# Design review: a nanobody against the RimM PRC barrel domain

The target was the PRC barrel domain of ribosome maturation factor RimM from Hahella chejuensis.

Target sequence: EGEYYWRQLEGLTVFTSEGVNIGRVSHLIETGANDVLVVIGSAESIDKRERLIPYLPGQFIENIDLDKNLMVVDWDPDF

Starting nanobody, numbered sequentially along the chain: EVQLVESGGGVVQPGGSLRLSCAASGFTFSDNYMPWYRQAAGIERELIARISAFNNTKYVDSVKGRFTISRDNSENTMYLQMNSLRAEDTGLYYCAKIDYSPLGADGYPIWGQGTLVTVSS

Predicted structure:
């Protein structure tokens, strides 16, 4: 199954499904409902915005590839 | 090796219907967002419909209500049901697999060969 320690997710490059680079995972934050990925802009990303993406594998997280240091999310980059 | 084979194109009268297929191999189809693009003569390829790994769909306005994208993960195949076809729908239709760069650049589409749709009055 797709269980990961938070430390493994930090630093991953985050792409939308369409291939848009929206930054990299800075850290996760714990809420009462679910963990949230804090995604910050990088030199390669579309912008420098901070994005908060719910860490819900099977809903917003399409793929995590630790070997390639990347994650793919079903997320609107304008949201 | 990633391979994408589009099929189902043909010649159809305005108002007609076609169903396109995109057969995929060489990657985990069920984990991947899958787009349909089309290319009319003299125009860049445009994204017209997409379906996420979670079956979330989006369409450009010009095809909404007329086209339906779907996928069958057991057959590694994406479909585009095209109804109420118009002359402006004429073009080459492509599916793609997005290759996400490990170096952080935007992803790059790997294209199929395309299937030709001609809507002729």

All structures and binding outcomes described here were predicted by computation, and none was measured.

## Round 1: Y100R

The binder's Y100, in CDR3, lay against target F15, S17, G19 and V72 and hydrogen-bonded to the S17 backbone. The predicted effect of Y100R on binding was unfavorable, and the starting design remained the incumbent. The variant could not be placed reliably on the target. A flexible, charged side chain was probably a poor substitute for an aromatic ring on this largely nonpolar patch.

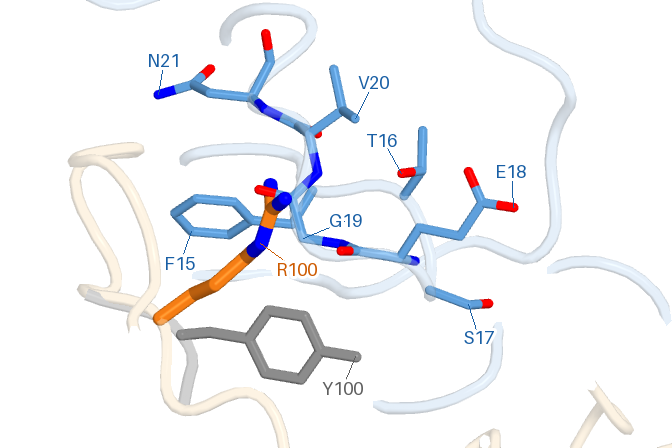
Y100R laid onto the earlier pose, with the old side chain gray, the new one orange and target residues, including F15, S17 and G19, blue. Here and below, any dashes link polar atoms that lie close in one sampled model; the text follows the consensus of the predictions, so the two can differ.

## Round 2: A53T and A105R

In CDR2, A53 rested on target E62, while A105 in CDR3 only grazed target F15 and N21. Carrying A53T and A105R, the nanobody was predicted to bind more strongly, and it became the incumbent.

T53 hydrogen-bonded with the side chain and backbone of target E62, and R105 formed a backbone-to-backbone hydrogen bond with target N21. Binder K58 gained a salt bridge to target D74, while binder F54, I98 and D106 lost contacts with target I61, E18 and N21, respectively. The new polar bonds may have outweighed those losses, but neither mutation could be credited alone.

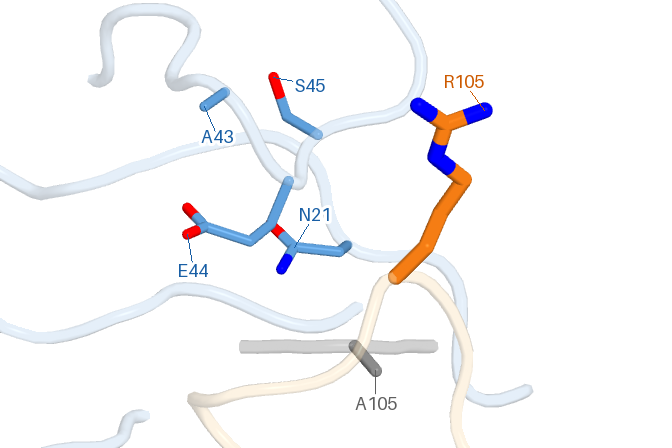
A105R with target N21, A43, E44 and S45.

## Round 3: T53R

The newly installed T53 was hydrogen-bonded to target E62. Compared with the incumbent, T53R was predicted to reduce affinity, so threonine stayed. Arginine kept the bonds involving backbone atoms, but the bond between side chains gave way to simple packing, and binder P102 picked up target K68. A short hydroxyl group seemed to suit E62 better than a long cation, which formed no salt bridge.

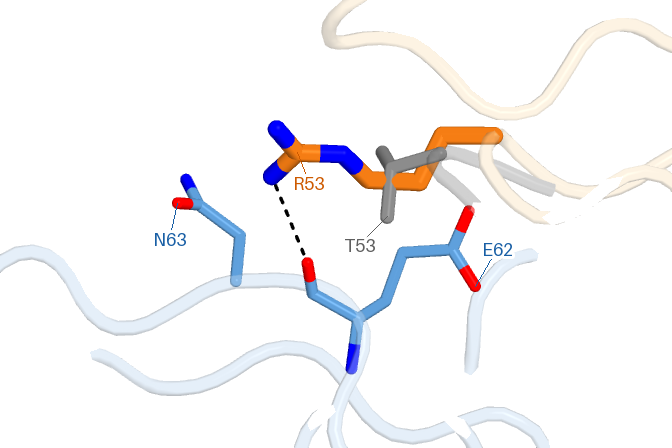
T53R with target E62 and N63.

## Round 4: S52K

S52, in CDR2, made only glancing contact with target E62. The computed effect of S52K was unfavorable, and it was dropped. Lysine lay against target E62 and formed a salt bridge with D74, while binder K58 lost its own bridge to D74 and binder R50 exchanged target E62 for E18. The added charge probably competed with basic residues already serving this acidic patch.

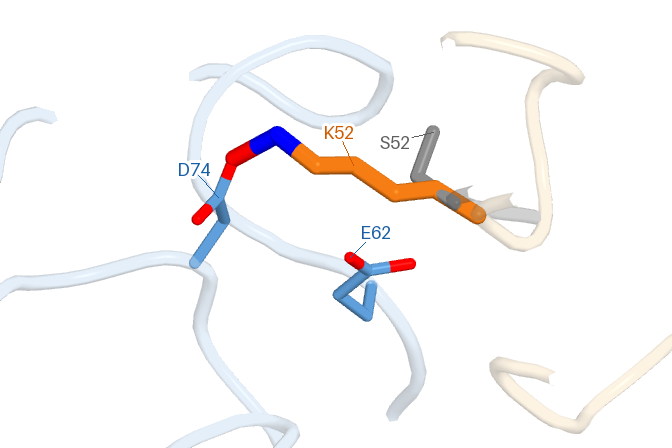
S52K with target E62 and D74.

## Round 5: Y33H and R105F

Y33, in CDR1, sat against target S17 and E18, and R105 shared a backbone hydrogen bond with target N21. With Y33H and R105F, the nanobody was expected to bind more weakly than the incumbent, and neither was kept.

H33 retained only S17, and F105 lost the N21 bond and merely brushed target F15 and E44. Binder D106 regained its bond to N21, but binder R50 lost its bridge to target E62. Either mutation could have caused the decline.

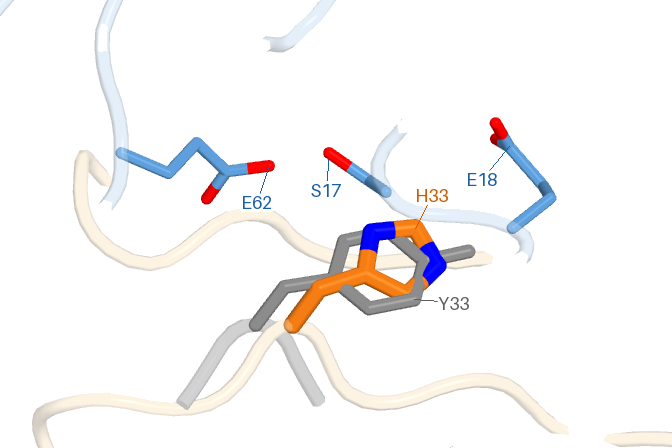
Y33H with target S17, E18 and E62.

## Round 6: Y33S

This round changed Y33 alone, removing the ring that lay on target S17 and E18. Y33S was predicted to lower affinity, and tyrosine stayed. Serine scarcely reached target S17 and E62. Binder R50 and I98 took up contacts with target E18, but these apparently could not replace the packing of the larger side chain.

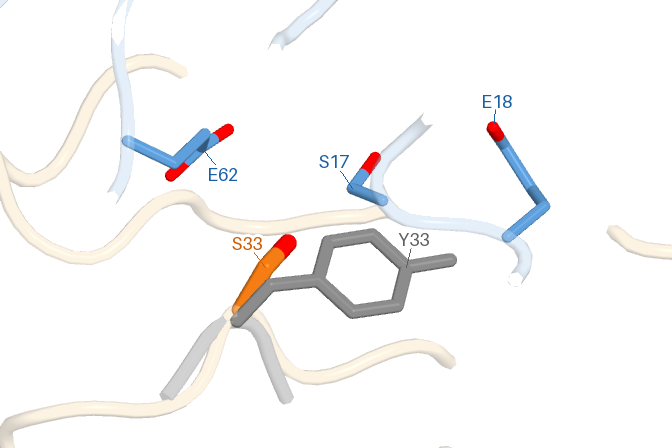
Y33S with target S17, E18 and E62.

## Round 7: R50D and N56Q

Within CDR2, R50 formed salt bridges with target E62 and D74, and N56 skimmed target G58 and Q59. The predicted effect of R50D with N56Q was strongly unfavorable, and the pair was discarded. No dependable binding pose emerged. Placing a carboxylate among the target's acids was the likeliest cause, although the effect of N56Q was not separated.

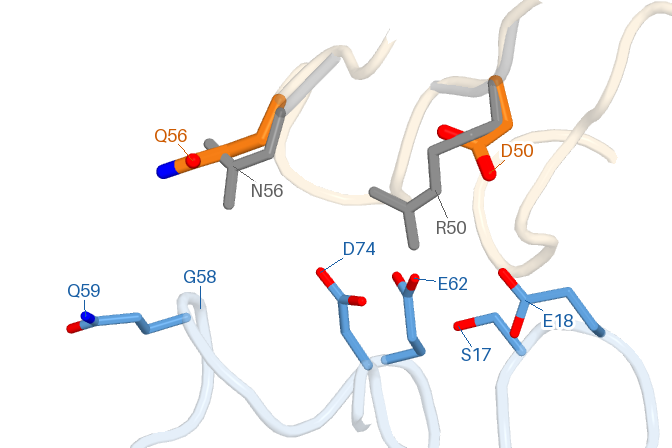
R50D and N56Q laid onto the earlier pose, with target E18, G58, Q59, E62 and D74.

## Round 8: P102Y and R105A

In CDR3, P102 rested on target T13, and R105 bonded to the backbone of target N21. Carrying P102Y and R105A, the nanobody was modelled as a far weaker binder, and the incumbent stood. Y102 found no stable contact, whereas A105 kept the backbone bond, which therefore did not require arginine. Losing proline's packing and rigidity, the arginine side chain, or both may have been responsible.

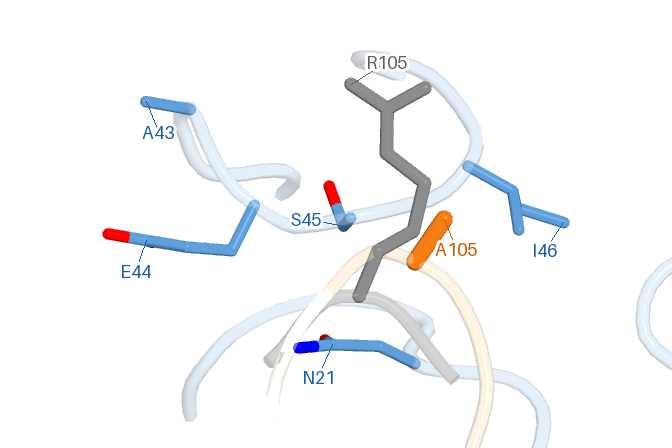
R105A with target N21, E44, S45 and I46.

## Round 9: G107Q

The backbone of G107, in CDR3, was hydrogen-bonded to that of target G19. G107Q was predicted to reduce affinity sharply, so glycine stayed. The modelled complex was too uncertain to assign contacts. Such a close approach between backbones may leave no room for a side chain, or may need a conformation that glycine adopts most easily.

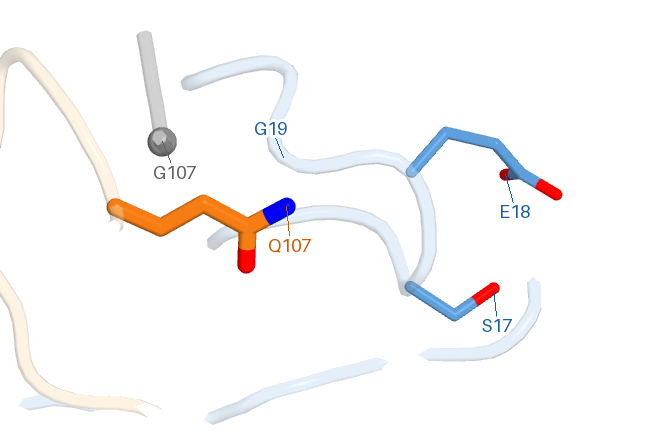
G107Q with target S17, E18 and G19.

## Round 10: S101D

S101, in CDR3, touched target F15 only lightly. The computed effect of S101D was favorable, and this variant became the incumbent.

Aspartate stayed just as peripheral. Elsewhere, binder F54 gained packing against target F60, while the bridges from binder R50 to target E62 and from binder K58 to target D74 disappeared. These contacts did not clearly explain the gain, though an influence on the shape of CDR3 was possible.

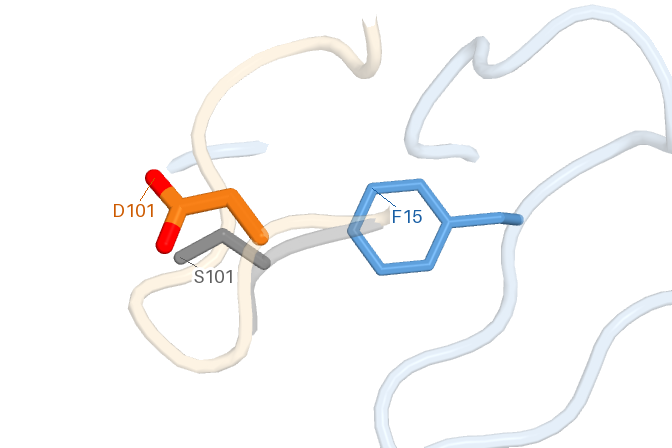
S101D with target F15.

## Round 11: S52D and L103I

S52 lay at the fringe of target E62 and D74, and L103, in CDR3, grazed target E44. With S52D and L103I, the nanobody was expected to bind far more weakly, and both were dropped. Its position on the target was unresolved. Repulsion between D52 and the target's carboxylates was plausible, but a cost from the branched isoleucine could not be excluded.

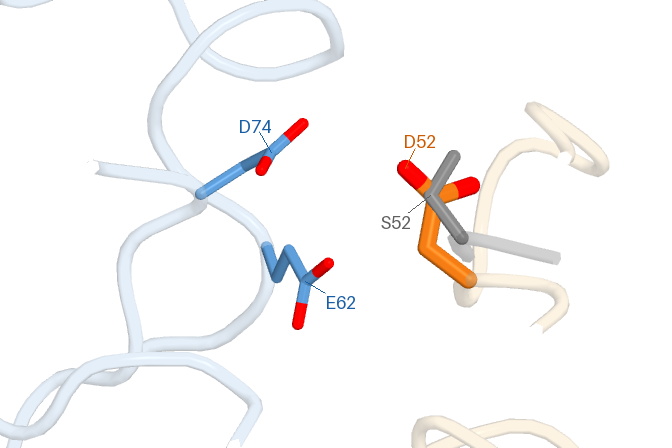
S52D with target E62 and D74.

## Round 12: R50Y and P102W

In this incumbent, R50 formed a salt bridge with target E18, and P102 leaned on target K68. Together, R50Y and P102W were predicted to reduce affinity greatly and were not retained. The variant had no trustworthy pose. The pair removed a complementary charge and a loop constraint while adding bulky rings, and any of these changes might have disrupted the fit.

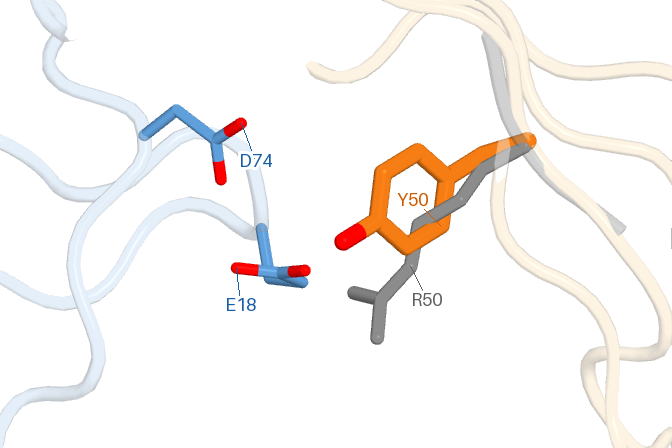
R50Y laid onto the earlier pose, with target E18 and D74.

## Round 13: S52H

The small S52 side chain made marginal contact with target E62 and D74. The predicted effect of S52H was strongly unfavorable, and serine stayed. No reliable complex was obtained. With lysine, histidine and, in a pair, aspartate all faring worse, limited space seemed a better common explanation than charge.

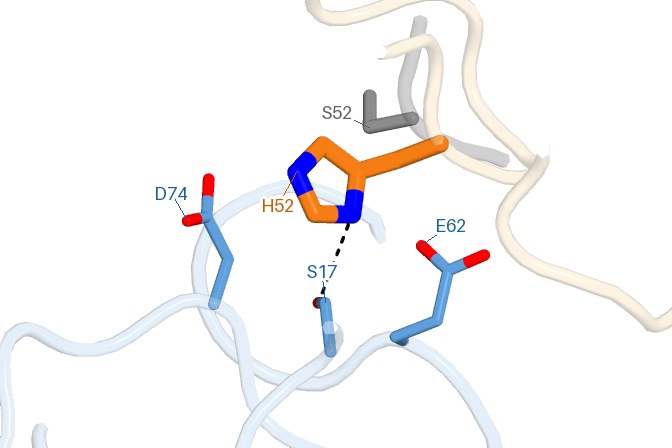
S52H with target S17, E62 and D74.

## Round 14: F54E

F54, in CDR2, spread across target G58, Q59, F60, E62 and D74. Carrying F54E, the nanobody was predicted to be a much weaker binder, and the incumbent was unchanged. The variant did not settle into a convincing pose. Glutamate probably gave up broad ring packing while also bringing negative charge close to the target's acids.

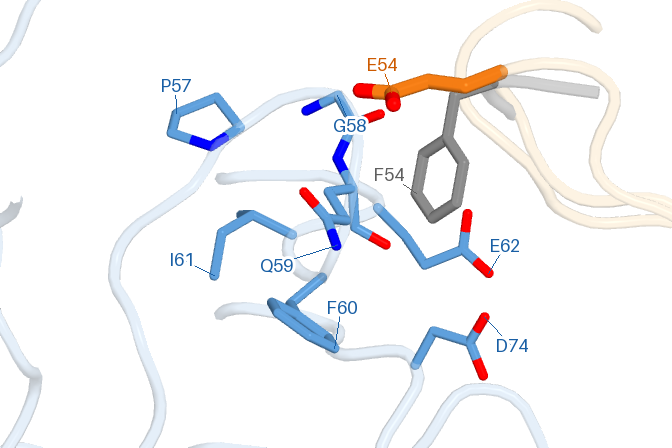
F54E laid onto the earlier pose, with target G58, Q59, F60, I61, E62 and D74.

## Round 15: R50K

R50K kept the positive charge at a position that paired with target E18. The mutation was predicted to cut affinity severely, so arginine stayed.

Lysine bridged to target E62 and D74 instead. Binder Y33 shifted from target E18 to E62, and the hydrogen bonds of binder T53 to E62 were rearranged. Charge alone was apparently insufficient, and arginine's reach and flat guanidinium group may have helped hold the surrounding contacts in register.

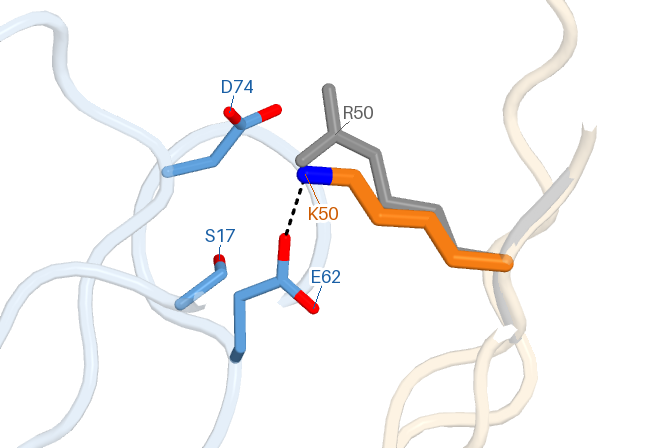
R50K with target S17, E62 and D74, the old binder laid onto the new pose.

## Round 16: P102Y

P102, which rested against target K68, was this time changed alone. The computed effect of P102Y was unfavorable, and proline was kept. Tyrosine again made no lasting contact, and binder F54 lost target F60, although binder K58 regained target D74. Proline probably offered a compact fit and a stiffer loop. The larger drop in round 8 hinted at an added cost from R105A, though the backgrounds differed.

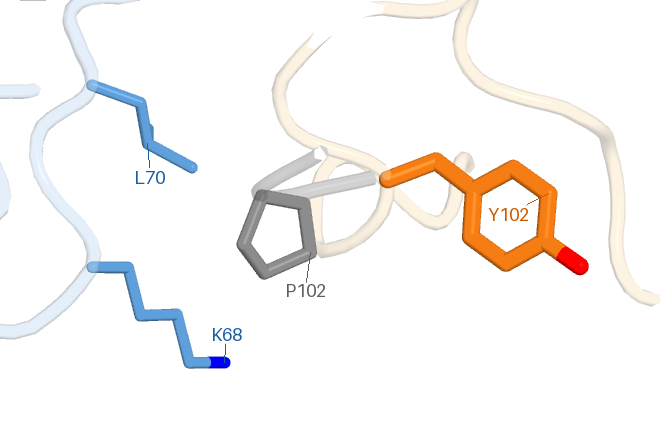
P102Y with target K68 and L70.

## Round 17: D101K

D101K reversed the charge of a residue that only brushed target F15. The resulting nanobody was expected to bind more weakly than the incumbent and was set aside. Lysine remained peripheral. The bridges from binder R50 to target E62 and from binder K58 to target D74 returned, while binder F54 lost target F60 and D74, suggesting an indirect effect on how CDR2 sat.

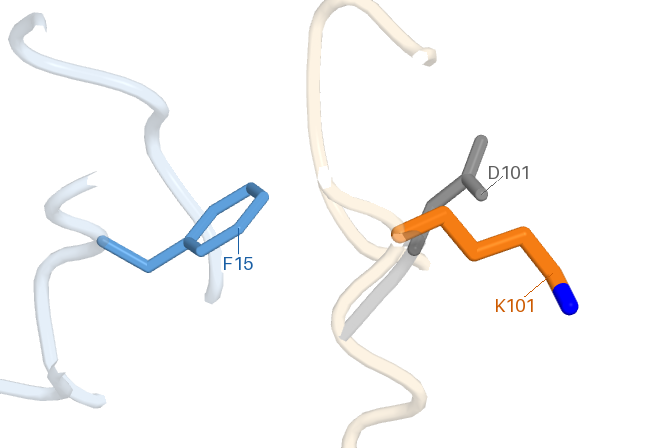
D101K with target F15.

## Round 18: D101G

D101G removed the side chain at the same position, on the edge of target F15. It was predicted to reduce affinity, and aspartate stayed. Glycine still grazed F15, the same bridges returned as with lysine, and binder F54 again lost target F60. Aspartate had outperformed serine, lysine and glycine, which suggested a benefit from its carboxylate, although no direct target partner accounted for it.

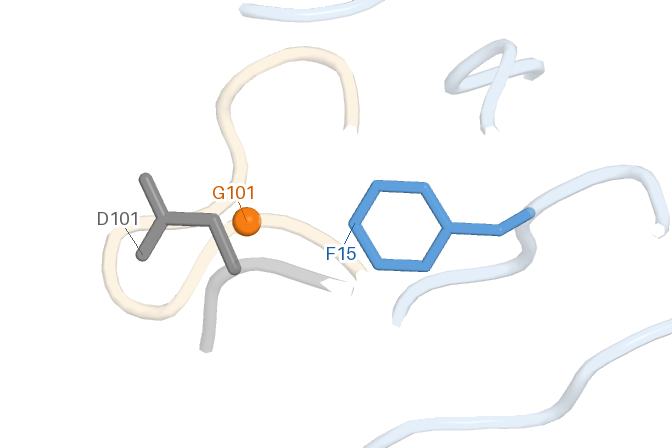
D101G with target F15.

## Round 19: G104Y

G104, in CDR3, hydrogen-bonded through its backbone to target N21. The predicted effect of G104Y was favorable, and it was carried forward. Tyrosine kept that bond, and the gains appeared elsewhere: binder Y100 reached target L70, binder F54 reached target I61, and binder K58 bridged to target D74. The ring made no clear target contact itself, so it may have helped by shaping the loop and reseating the binder.

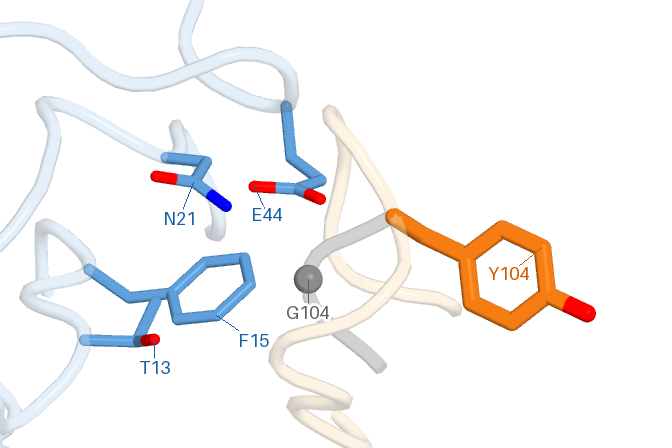
G104Y with target T13, F15, N21 and E44.

## The best design

The best design carried A53T, S101D, G104Y and A105R. It was predicted to bind far better than the start, and its interface was modelled with confidence.

Final sequence: EVQLVESGGGVVQPGGSLRLSCAASGFTFSDNYMPWYRQAAGIERELIARISTFNNTKYVDSVKGRFTISRDNSENTMYLQMNSLRAEDTGLYYCAKIDYDPLYRDGYPIWGQGTLVTVSS

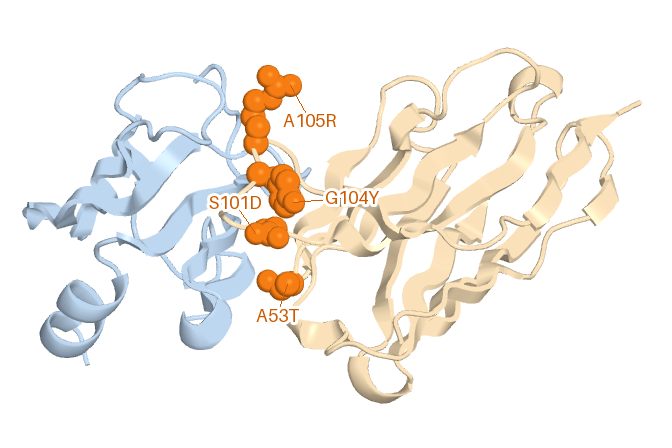
The whole final complex, with the target pale blue, the binder pale orange and side chains that differ from the start as orange spheres.

## What this target wants from a binder

At the target's acidic E18, E62 and D74, the predictions favored precisely placed partners: binder R50 for E18, T53 for E62 and K58 for D74. Extra positive charge at binder position 52 or 53 was disfavored, as was lysine at 50. Position 52 did best as a small serine, and every variant with an acid at 50, 52 or 54 fared far worse.

The predictions also favored aromatic packing, with binder Y33 on target S17 and E18, F54 along target G58 to E62, and Y100 on target F15, L70 and V72. The smaller or charged replacements tried for these rings all appeared in poorer designs.

Along target G19 and N21, the binder relied on backbone hydrogen bonds from positions 104, 105 and 107. The preferred CDR3 had aspartate at 101, proline rather than a bulky aromatic at 102, tyrosine at 104 and arginine at 105, resting on target I46. Its glycines were not equivalent: the predictions favored a large ring at 104 but retaining glycine at 107.